Side-chain replacements in a minibinder for an ester cyclase

The target is an ester cyclase from Alphaproteobacteria, possibly a single domain of it: MSLEDNKAVARKFFEEFTRGNLDAVADLMHPDHVFHFPLLPESVDKPGHVAGQAAVKAAFPDYTMTVTQQVAEADMVFNRLHITGTHAGEFMGRPGSGETFEISTFNVMRIRDGQVEEEWDEFDTLRFLAQLGIVEKP

The starting binder is: GLSSMSLSELRQEFYLSVMRAMSIFDQEEAVRANGLPDEELDELDRLEEIAAREALKYAKEIWRRILEARRRRRRQ

The predicted pose of the binder on its target:
Amino acid sequence: MSLEDNKAVARKFFEEFTRGNLDAVADLMHPDHVFHFPLLPESVDKPGHVAGQAAVKAAFPDYTMTVTQQVAEADMVFNRLHITGTHAGEFMGRPGSGETFEISTFNVMRIRDGQVEEEWDEFDTLRFLAQLGIVEKP
Amino acid sequence: GLSSMSLSELRQEFYLSVMRAMSIFDQEEAVRANGLPDEELDELDRLEEIAAREALKYAKEIWRRILEARRRRRRQ
């Protein structure tokens, strides 16, 4: 089923990231990949997102993404993710704090030719930064 | 409808739909924390799915317009 195939591409993307298999993640990214991330002022292309993935794994080596719900329609997949990690390395100019975090994020992917061509992340950025001690807890 | 919305309006509605899904999920977490019944969780899951489908609807139209614009430029 095309919808189920698209959901599977998304799940594999997050699973390979969790495993630290960043080359496998890059293989699931379309050459025209565009990524929209709320902590960045502009979207990034595939090389930019690949670099960002490496930076995330360096800052949070145990960064674990678990898909908790998926909705698919046409070539689009909406993913709800449960994400955990430990702030062990530099992030946003701050050395690793040792703080753990636990957030849920919402991700939309457009799949073309079995690859992620466009990706949107959304999450409560203040809650995330507060858990890391970067901003005051609300 | 969607055909009457500007690209800027579509992007805003997409964002708001995702934010709505996040808000509903926050309510689910509160329900779990208070030990309330599974029926309430089931209803919140349904509402979150509705918000997710709204987000996909807007994302699909945004992309359709981007592709249309690219085709028009290539023909020029």

All structures and outcomes here are computed predictions, not measurements.

Problem 1. What does p.Ala59Phe do to the binder's affinity for the target?

Solution. It lowers the predicted affinity. Ala59, on the binder's second helix, only grazes target Met76, and with phenylalanine there the binder cannot be placed reliably. The ring probably needs more room than this spot offers.

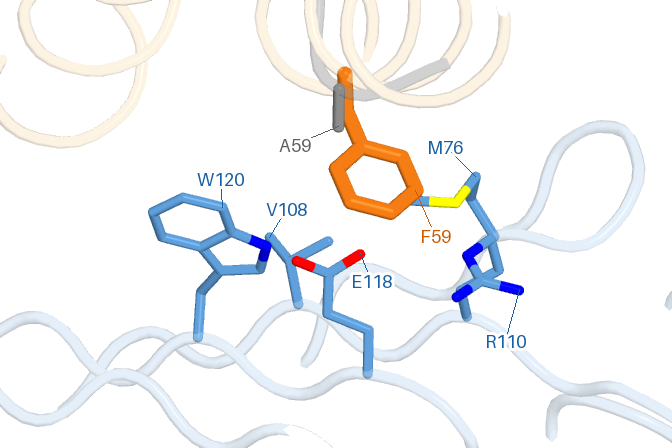
The p.Ala59Phe variant is laid onto the earlier pose near target Met76, Val108 and Trp120, with the old side chain gray, the new one orange and target residues blue. The close-ups each come from a single predicted structure, whose polar contacts are dashed; the text goes by what most predictions agree on, which may be fewer bonds.

Problem 2. After p.Ala21Gly, how well does this binder bind?

Solution. Less well than before, by prediction. Ala21, on the binder's first helix, rests against target Phe106, whereas the variant's docking is uncertain. Glycine removes the contacting methyl group and may also loosen the helix.

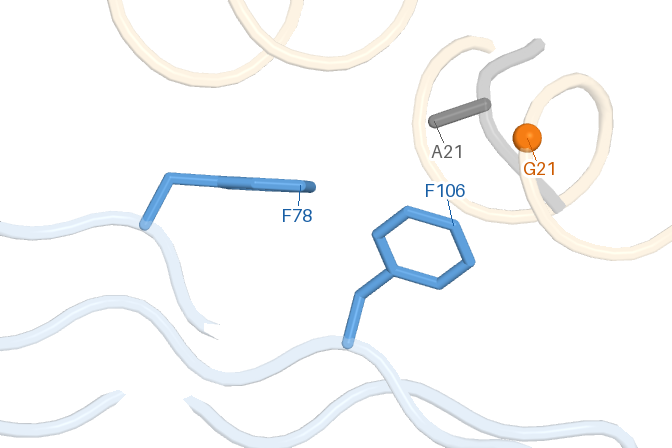
The p.Ala21Gly replacement is shown with target Phe78 and Phe106.

Problem 3. Does the p.Glu28Asp variant enhance binding?

Solution. No, it is predicted to reduce binding. Glu28, on the binder's first helix, forms a salt bridge with target Arg80. Aspartate keeps the charge, yet yields no dependable model of the complex. Its shorter reach or poorer fit to a helix could be responsible.

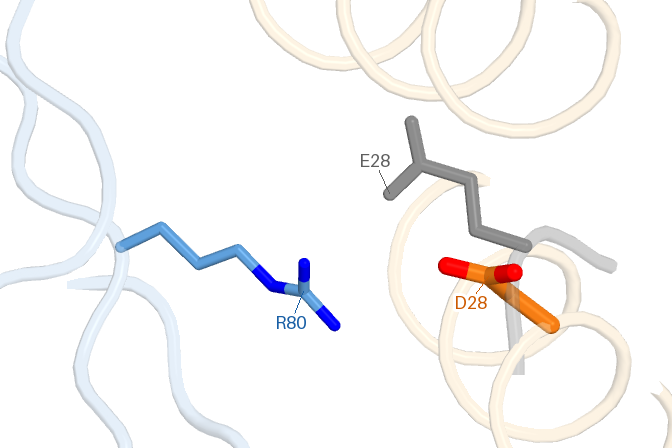
The p.Glu28Asp replacement is shown with target Arg80.

Problem 4. Is p.Arg53Trp an upgrade over the current lead, still the starting design?

Solution. No, it is a predicted downgrade. Arg53, on the binder's second helix, lies against target Val71 and pairs with Glu73 on the same strand. Tryptophan offers a greasy surface but no positive charge, a likely reason why the variant's placement is unsettled.

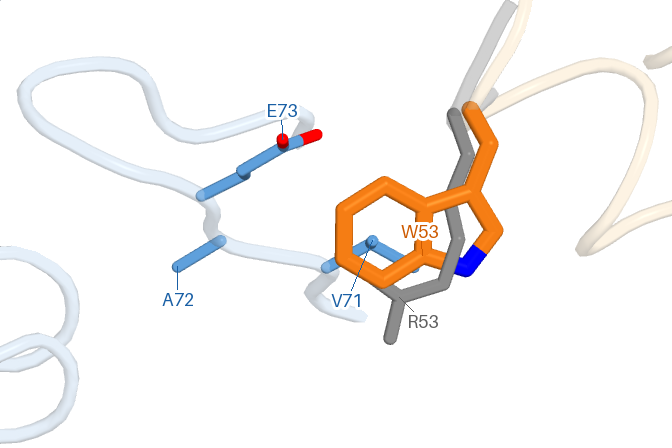
The p.Arg53Trp replacement is shown with target Val71, Ala72 and Glu73.

Problem 5. Would p.Leu56Asn make the binder better?

Solution. Probably not; it looks worse in the prediction. Leu56, on the binder's second helix, nestles among target Val71, Ala72, Met76, Phe78 and Val108. With asparagine, no clear binding arrangement emerges. A polar amide is presumably costly to bury in this hydrophobic patch.

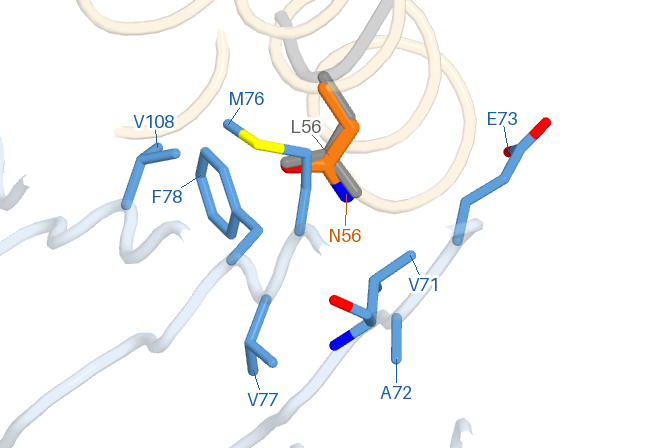
The p.Leu56Asn variant is laid onto the earlier pose near target Val71, Ala72, Met76, Phe78 and Val108.

Problem 6. Does p.Glu28Ile confer improved recognition of the target?

Solution. Yes, predicted recognition improves, and this variant becomes the current lead. The salt bridge to target Arg80 disappears, isoleucine makes no lasting contact, and binder Glu48 stops packing against Arg80. These contacts do not explain the gain. They do suggest that the bridge is dispensable, so its loss alone is unlikely to explain the aspartate result.

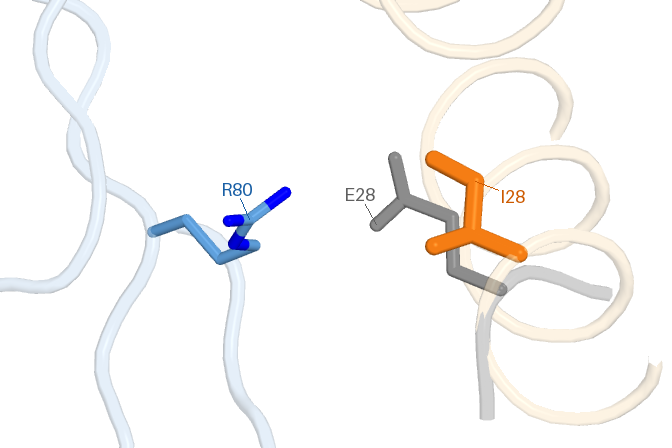
The p.Glu28Ile replacement is shown with target Arg80.

Problem 7. What does p.Arg53Glu do to affinity?

Solution. It sharply lowers the predicted affinity. In the current lead, binder Arg53 touches target Val71, hydrogen-bonds to the backbone of Ala72 and pairs with Glu73. The variant cannot be docked with confidence. Glutamate cannot donate that hydrogen bond and probably turns attraction to Glu73 into repulsion.

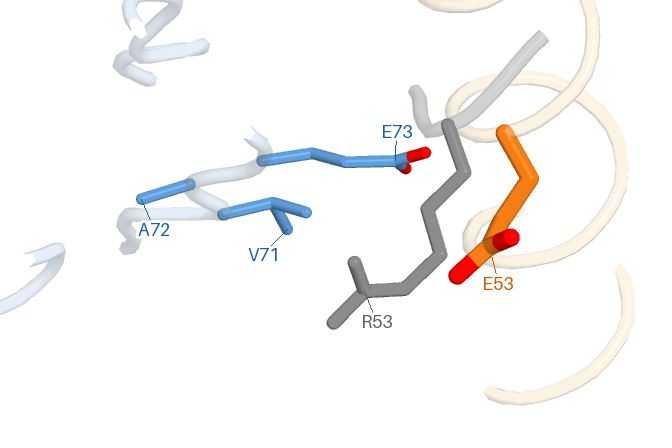
The p.Arg53Glu variant is laid onto the earlier pose near target Val71, Ala72 and Glu73.

Problem 8. How well does the binder bind after p.Phe14Tyr?

Solution. About as well as before, by prediction, so the current lead keeps phenylalanine. Either ring, on the binder's first helix, lies against target Val108 and Trp120. Binder Ala21 and Glu48 pick up contacts with target Phe106 and Arg80, respectively, while binder Tyr15 leaves target Glu122. The added hydroxyl seems tolerated but unhelpful.

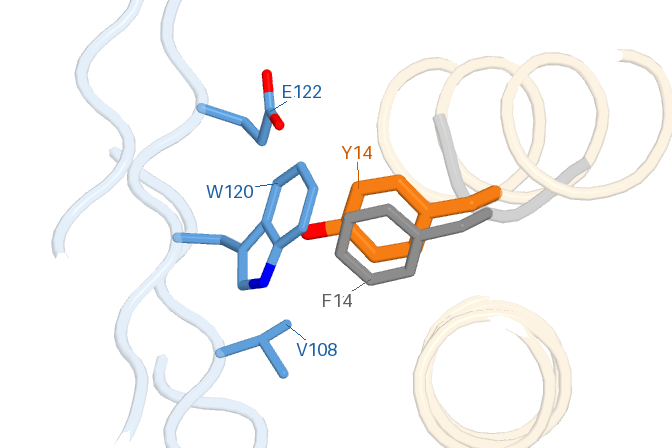
The p.Phe14Tyr replacement is shown with target Val108, Trp120 and Glu122.

Problem 9. Does the p.Met22Glu variant enhance binding?

Solution. No, modelled binding is reduced. Met22, on the binder's first helix, lies across target Phe106, Glu122 and Phe123, but the variant has no trustworthy placement. A carboxylate probably suits neither the aromatic rings nor the neighboring negative charge.

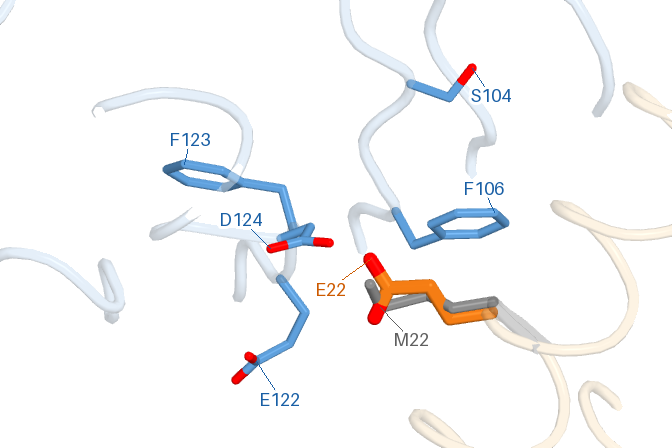
The p.Met22Glu variant is laid onto the earlier pose near target Phe106, Glu122 and Phe123.

Problem 10. Is p.Val18Thr an upgrade over the current lead?

Solution. No, the prediction is a downgrade. Threonine, like valine, reaches target Glu122 from the binder's first helix. Binder Phe14 and Ala21 gain contacts with target Glu122 and Phe106, respectively, but binder Tyr15, Phe25 and Leu56 lose theirs with target Glu122, Phe106 and Ala72. Exchanging a methyl for a hydroxyl may disturb the surrounding packing, even though the shape is similar.

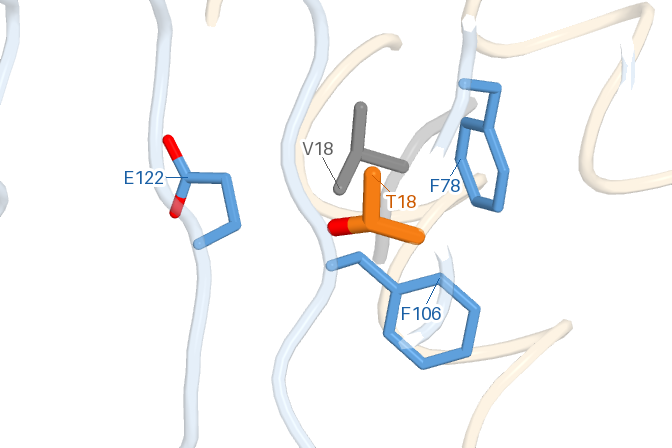
The p.Val18Thr replacement is shown with target Phe78, Phe106 and Glu122.

Problem 11. Would p.Trp63Lys make the binder better?

Solution. Probably, yes: the predicted gain is large, and the replacement joins Ile28 in the current lead. Trp63, on the binder's second helix, leans on target Arg110 and Glu117. Lysine still touches Arg110, despite their like charges, and forms a salt bridge with Glu117. Binder Ala21 also gains contact with target Phe78 as binder Ala55 loses it. A flexible, charged side chain seems to suit this polar spot better than a bulky ring.

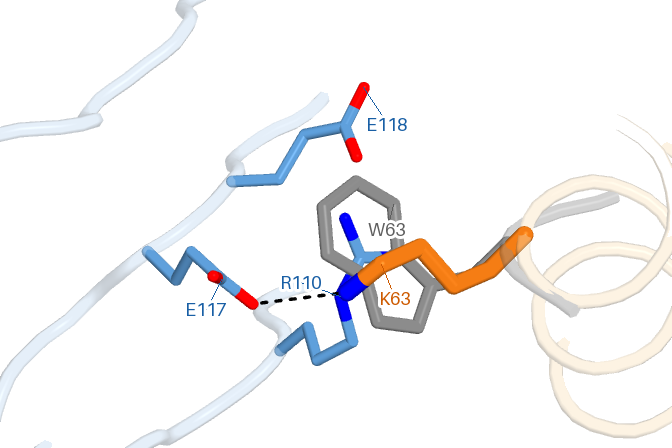
The p.Trp63Lys replacement is shown with target Arg110, Glu117 and Glu118.

Problem 12. Does p.Ala52Ile confer improved recognition?

Solution. No, predicted recognition worsens greatly. Ala52, on the binder's second helix, fits against target Val71 and Phe78, and isoleucine leaves the docking in doubt. Hydrophobic chemistry suits these neighbors, so the likely trouble is a branched side chain too large for the gap.

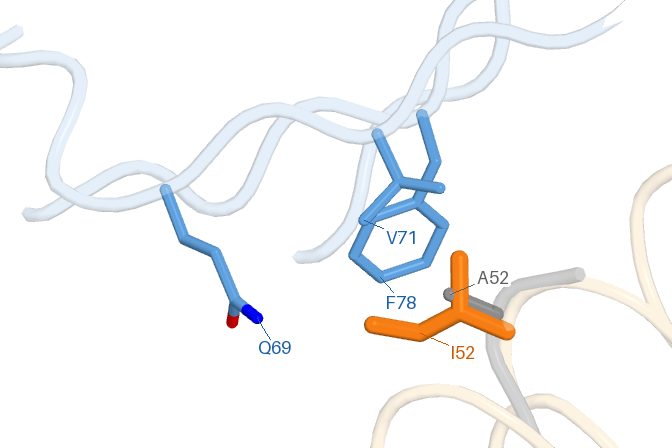
The p.Ala52Ile replacement is shown with target Gln69, Val71 and Phe78.

Problem 13. What does p.Met22Tyr do to affinity?

Solution. It greatly lowers the predicted affinity. Tyrosine keeps methionine's contacts with target Phe106 and Phe123, and also reaches loop residue Asp124, hydrogen-bonding to its backbone. Binder Ala21 and Glu48 now touch target Phe106, and binder Lys63 touches target Asp75. However, binder Ala52 leaves target Val71, and binder Arg53 loses its hydrogen bond to target Ala72. The rigid ring may shift the binder, gaining local contacts at the second helix's expense.

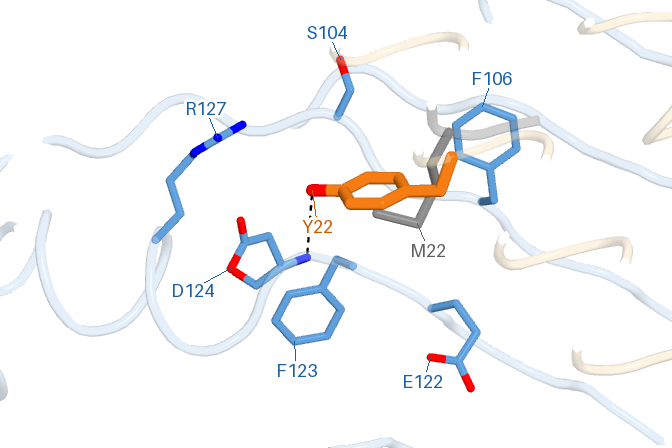
The p.Met22Tyr replacement is shown with target Phe106, Phe123 and Asp124.

Problem 14. After p.Ala21Tyr, how well does this binder bind?

Solution. Far less well, according to the model. In the current lead, binder Ala21 sits against target Phe78; with tyrosine, no convincing complex is found. Taken with the glycine result, this suggests a space that accommodates a methyl group but not a ring.

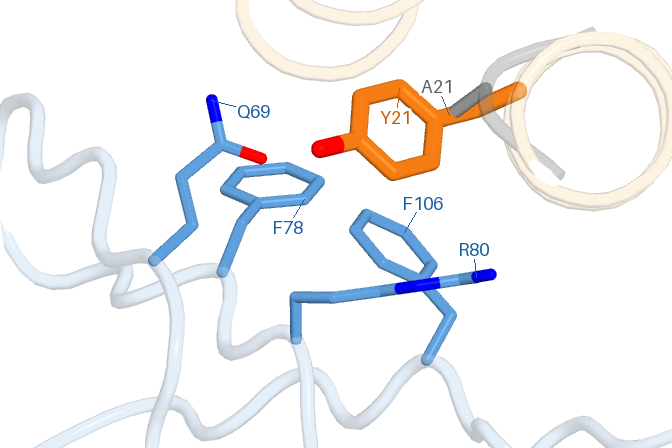
The p.Ala21Tyr replacement is shown with target Phe78, Arg80 and Phe106.

Problem 15. Does the p.Arg53Thr variant enhance binding?

Solution. No, it reduces predicted binding. Threonine merely brushes target Val71 and Glu73, giving up arginine's salt bridge and backbone hydrogen bond. Contact with target Glu122 also passes from binder Met19 to Met22. Tryptophan, glutamate and threonine all fare worse here, which suggests a need for both reach and positive charge.

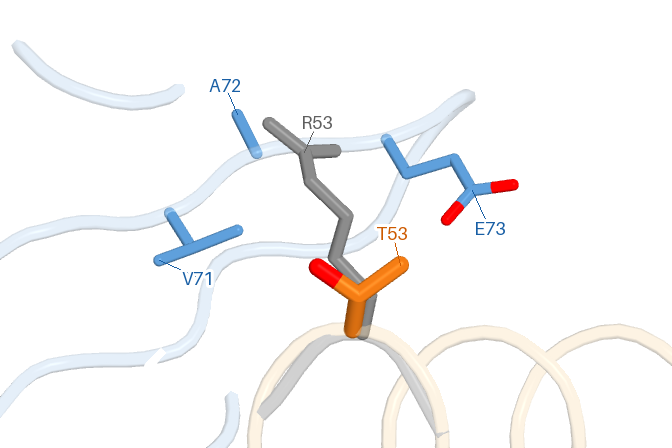
The p.Arg53Thr replacement is shown with target Val71, Ala72 and Glu73.

Problem 16. Is p.Lys57Arg an upgrade over the current lead?

Solution. Yes, it is a predicted upgrade, and it is carried forward with Ile28 and Lys63. Lys57, on the binder's second helix, has no persistent partner on the target. Arginine lies against target Glu73 and forms a salt bridge with it, while binder Leu56 gains contact with target Val77. The charge is unchanged, so arginine's longer reach and broad guanidinium group probably make the difference.

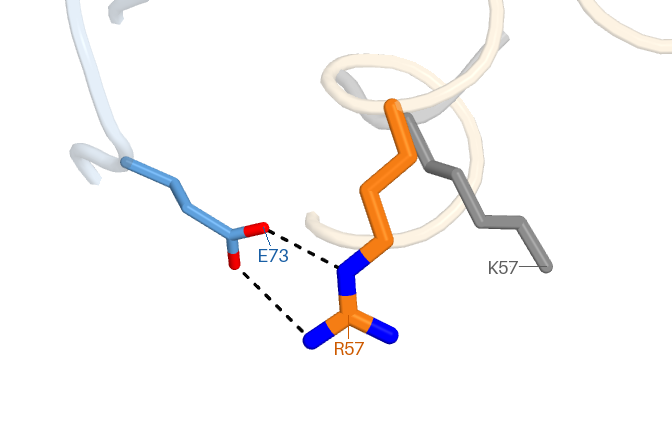
The p.Lys57Arg replacement is shown with target Glu73.

Problem 17. Would p.Lys63Trp make the binder better?

Solution. Probably not; it looks far worse in the prediction, and lysine stays. The restored tryptophan touches target Arg110, Glu117 and Glu118, but cannot form lysine's salt bridge to Glu117. Binder Lys60 gains a bridge to target Asp75 and contact with Met76, while binder Arg32 approaches the like-charged target Arg80. The reversal supports the preference for lysine, now with Arg57 present.

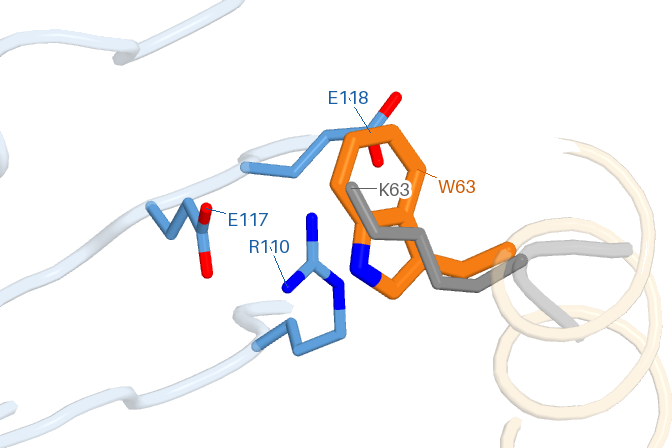
The p.Lys63Trp replacement is shown with target Arg110, Glu117 and Glu118.

Problem 18. Does p.Lys60Arg confer improved recognition?

Solution. Yes, modelled recognition improves, and the variant becomes the current lead. Lys60, on the binder's second helix, touches target loop residue Ala74. Arginine keeps that contact, extends to Met76 and forms a salt bridge with Asp75. As at binder position 57, the longer side chain seems better able to engage a nearby acid.

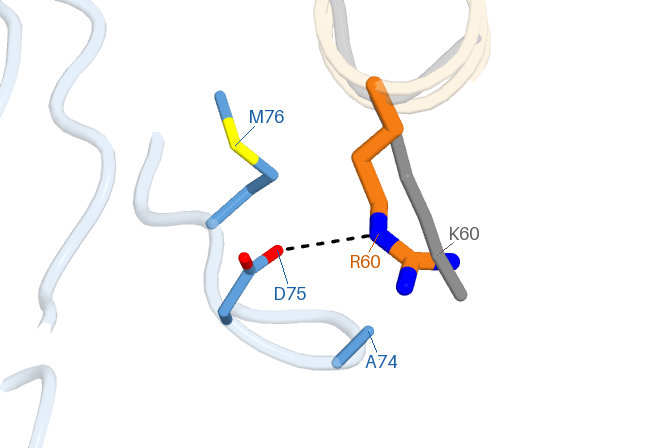
The p.Lys60Arg replacement is shown with target Ala74, Asp75 and Met76.

The best design overall is p.Glu28Ile/p.Lys57Arg/p.Lys60Arg/p.Trp63Lys, with a confidently modelled interface and far better predicted binding than the start.

Its sequence is: GLSSMSLSELRQEFYLSVMRAMSIFDQIEAVRANGLPDEELDELDRLEEIAAREALRYAREIKRRILEARRRRRRQ

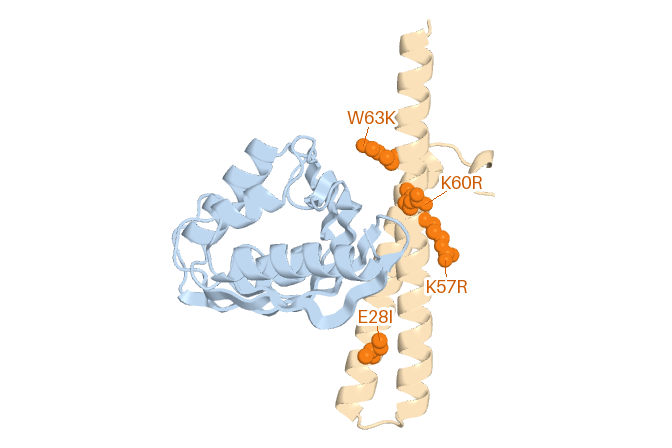
The final complex is shown with the target pale blue, the binder pale orange and side chains that differ from the start as orange spheres.

The predictions favor a binder whose helices lay close-fitting hydrophobic side chains across the target's strands. Binder Leu56 covers the patch around target Met76, Phe78 and Val108, while binder Met22 and the untested Phe25 meet target Phe106. Binder position 14 accepts phenylalanine or tyrosine against target Val108 and Trp120, and position 18 prefers valine to threonine. Alanine is favored at binder positions 21, 52 and 59, where space appears tight.

Beside this core, the predictions favor long, positive side chains: binder Arg53 and Arg57 for target Glu73, and binder Arg60 for target Asp75. Lysine is strongly preferred to tryptophan at binder position 63, although its bridge to target Glu117 is absent from the final model and may not be the whole explanation. Binder position 28 does better with isoleucine than with either acid, for reasons the contacts leave open.

The changes to avoid, by these predictions, are bulk at the binder's three alanine sites, glycine at 21, a polar side chain at 18 or 56, an acid or a large ring at 22, and loss of arginine at 53. New contacts are no guarantee of a gain, especially when established ones are lost elsewhere.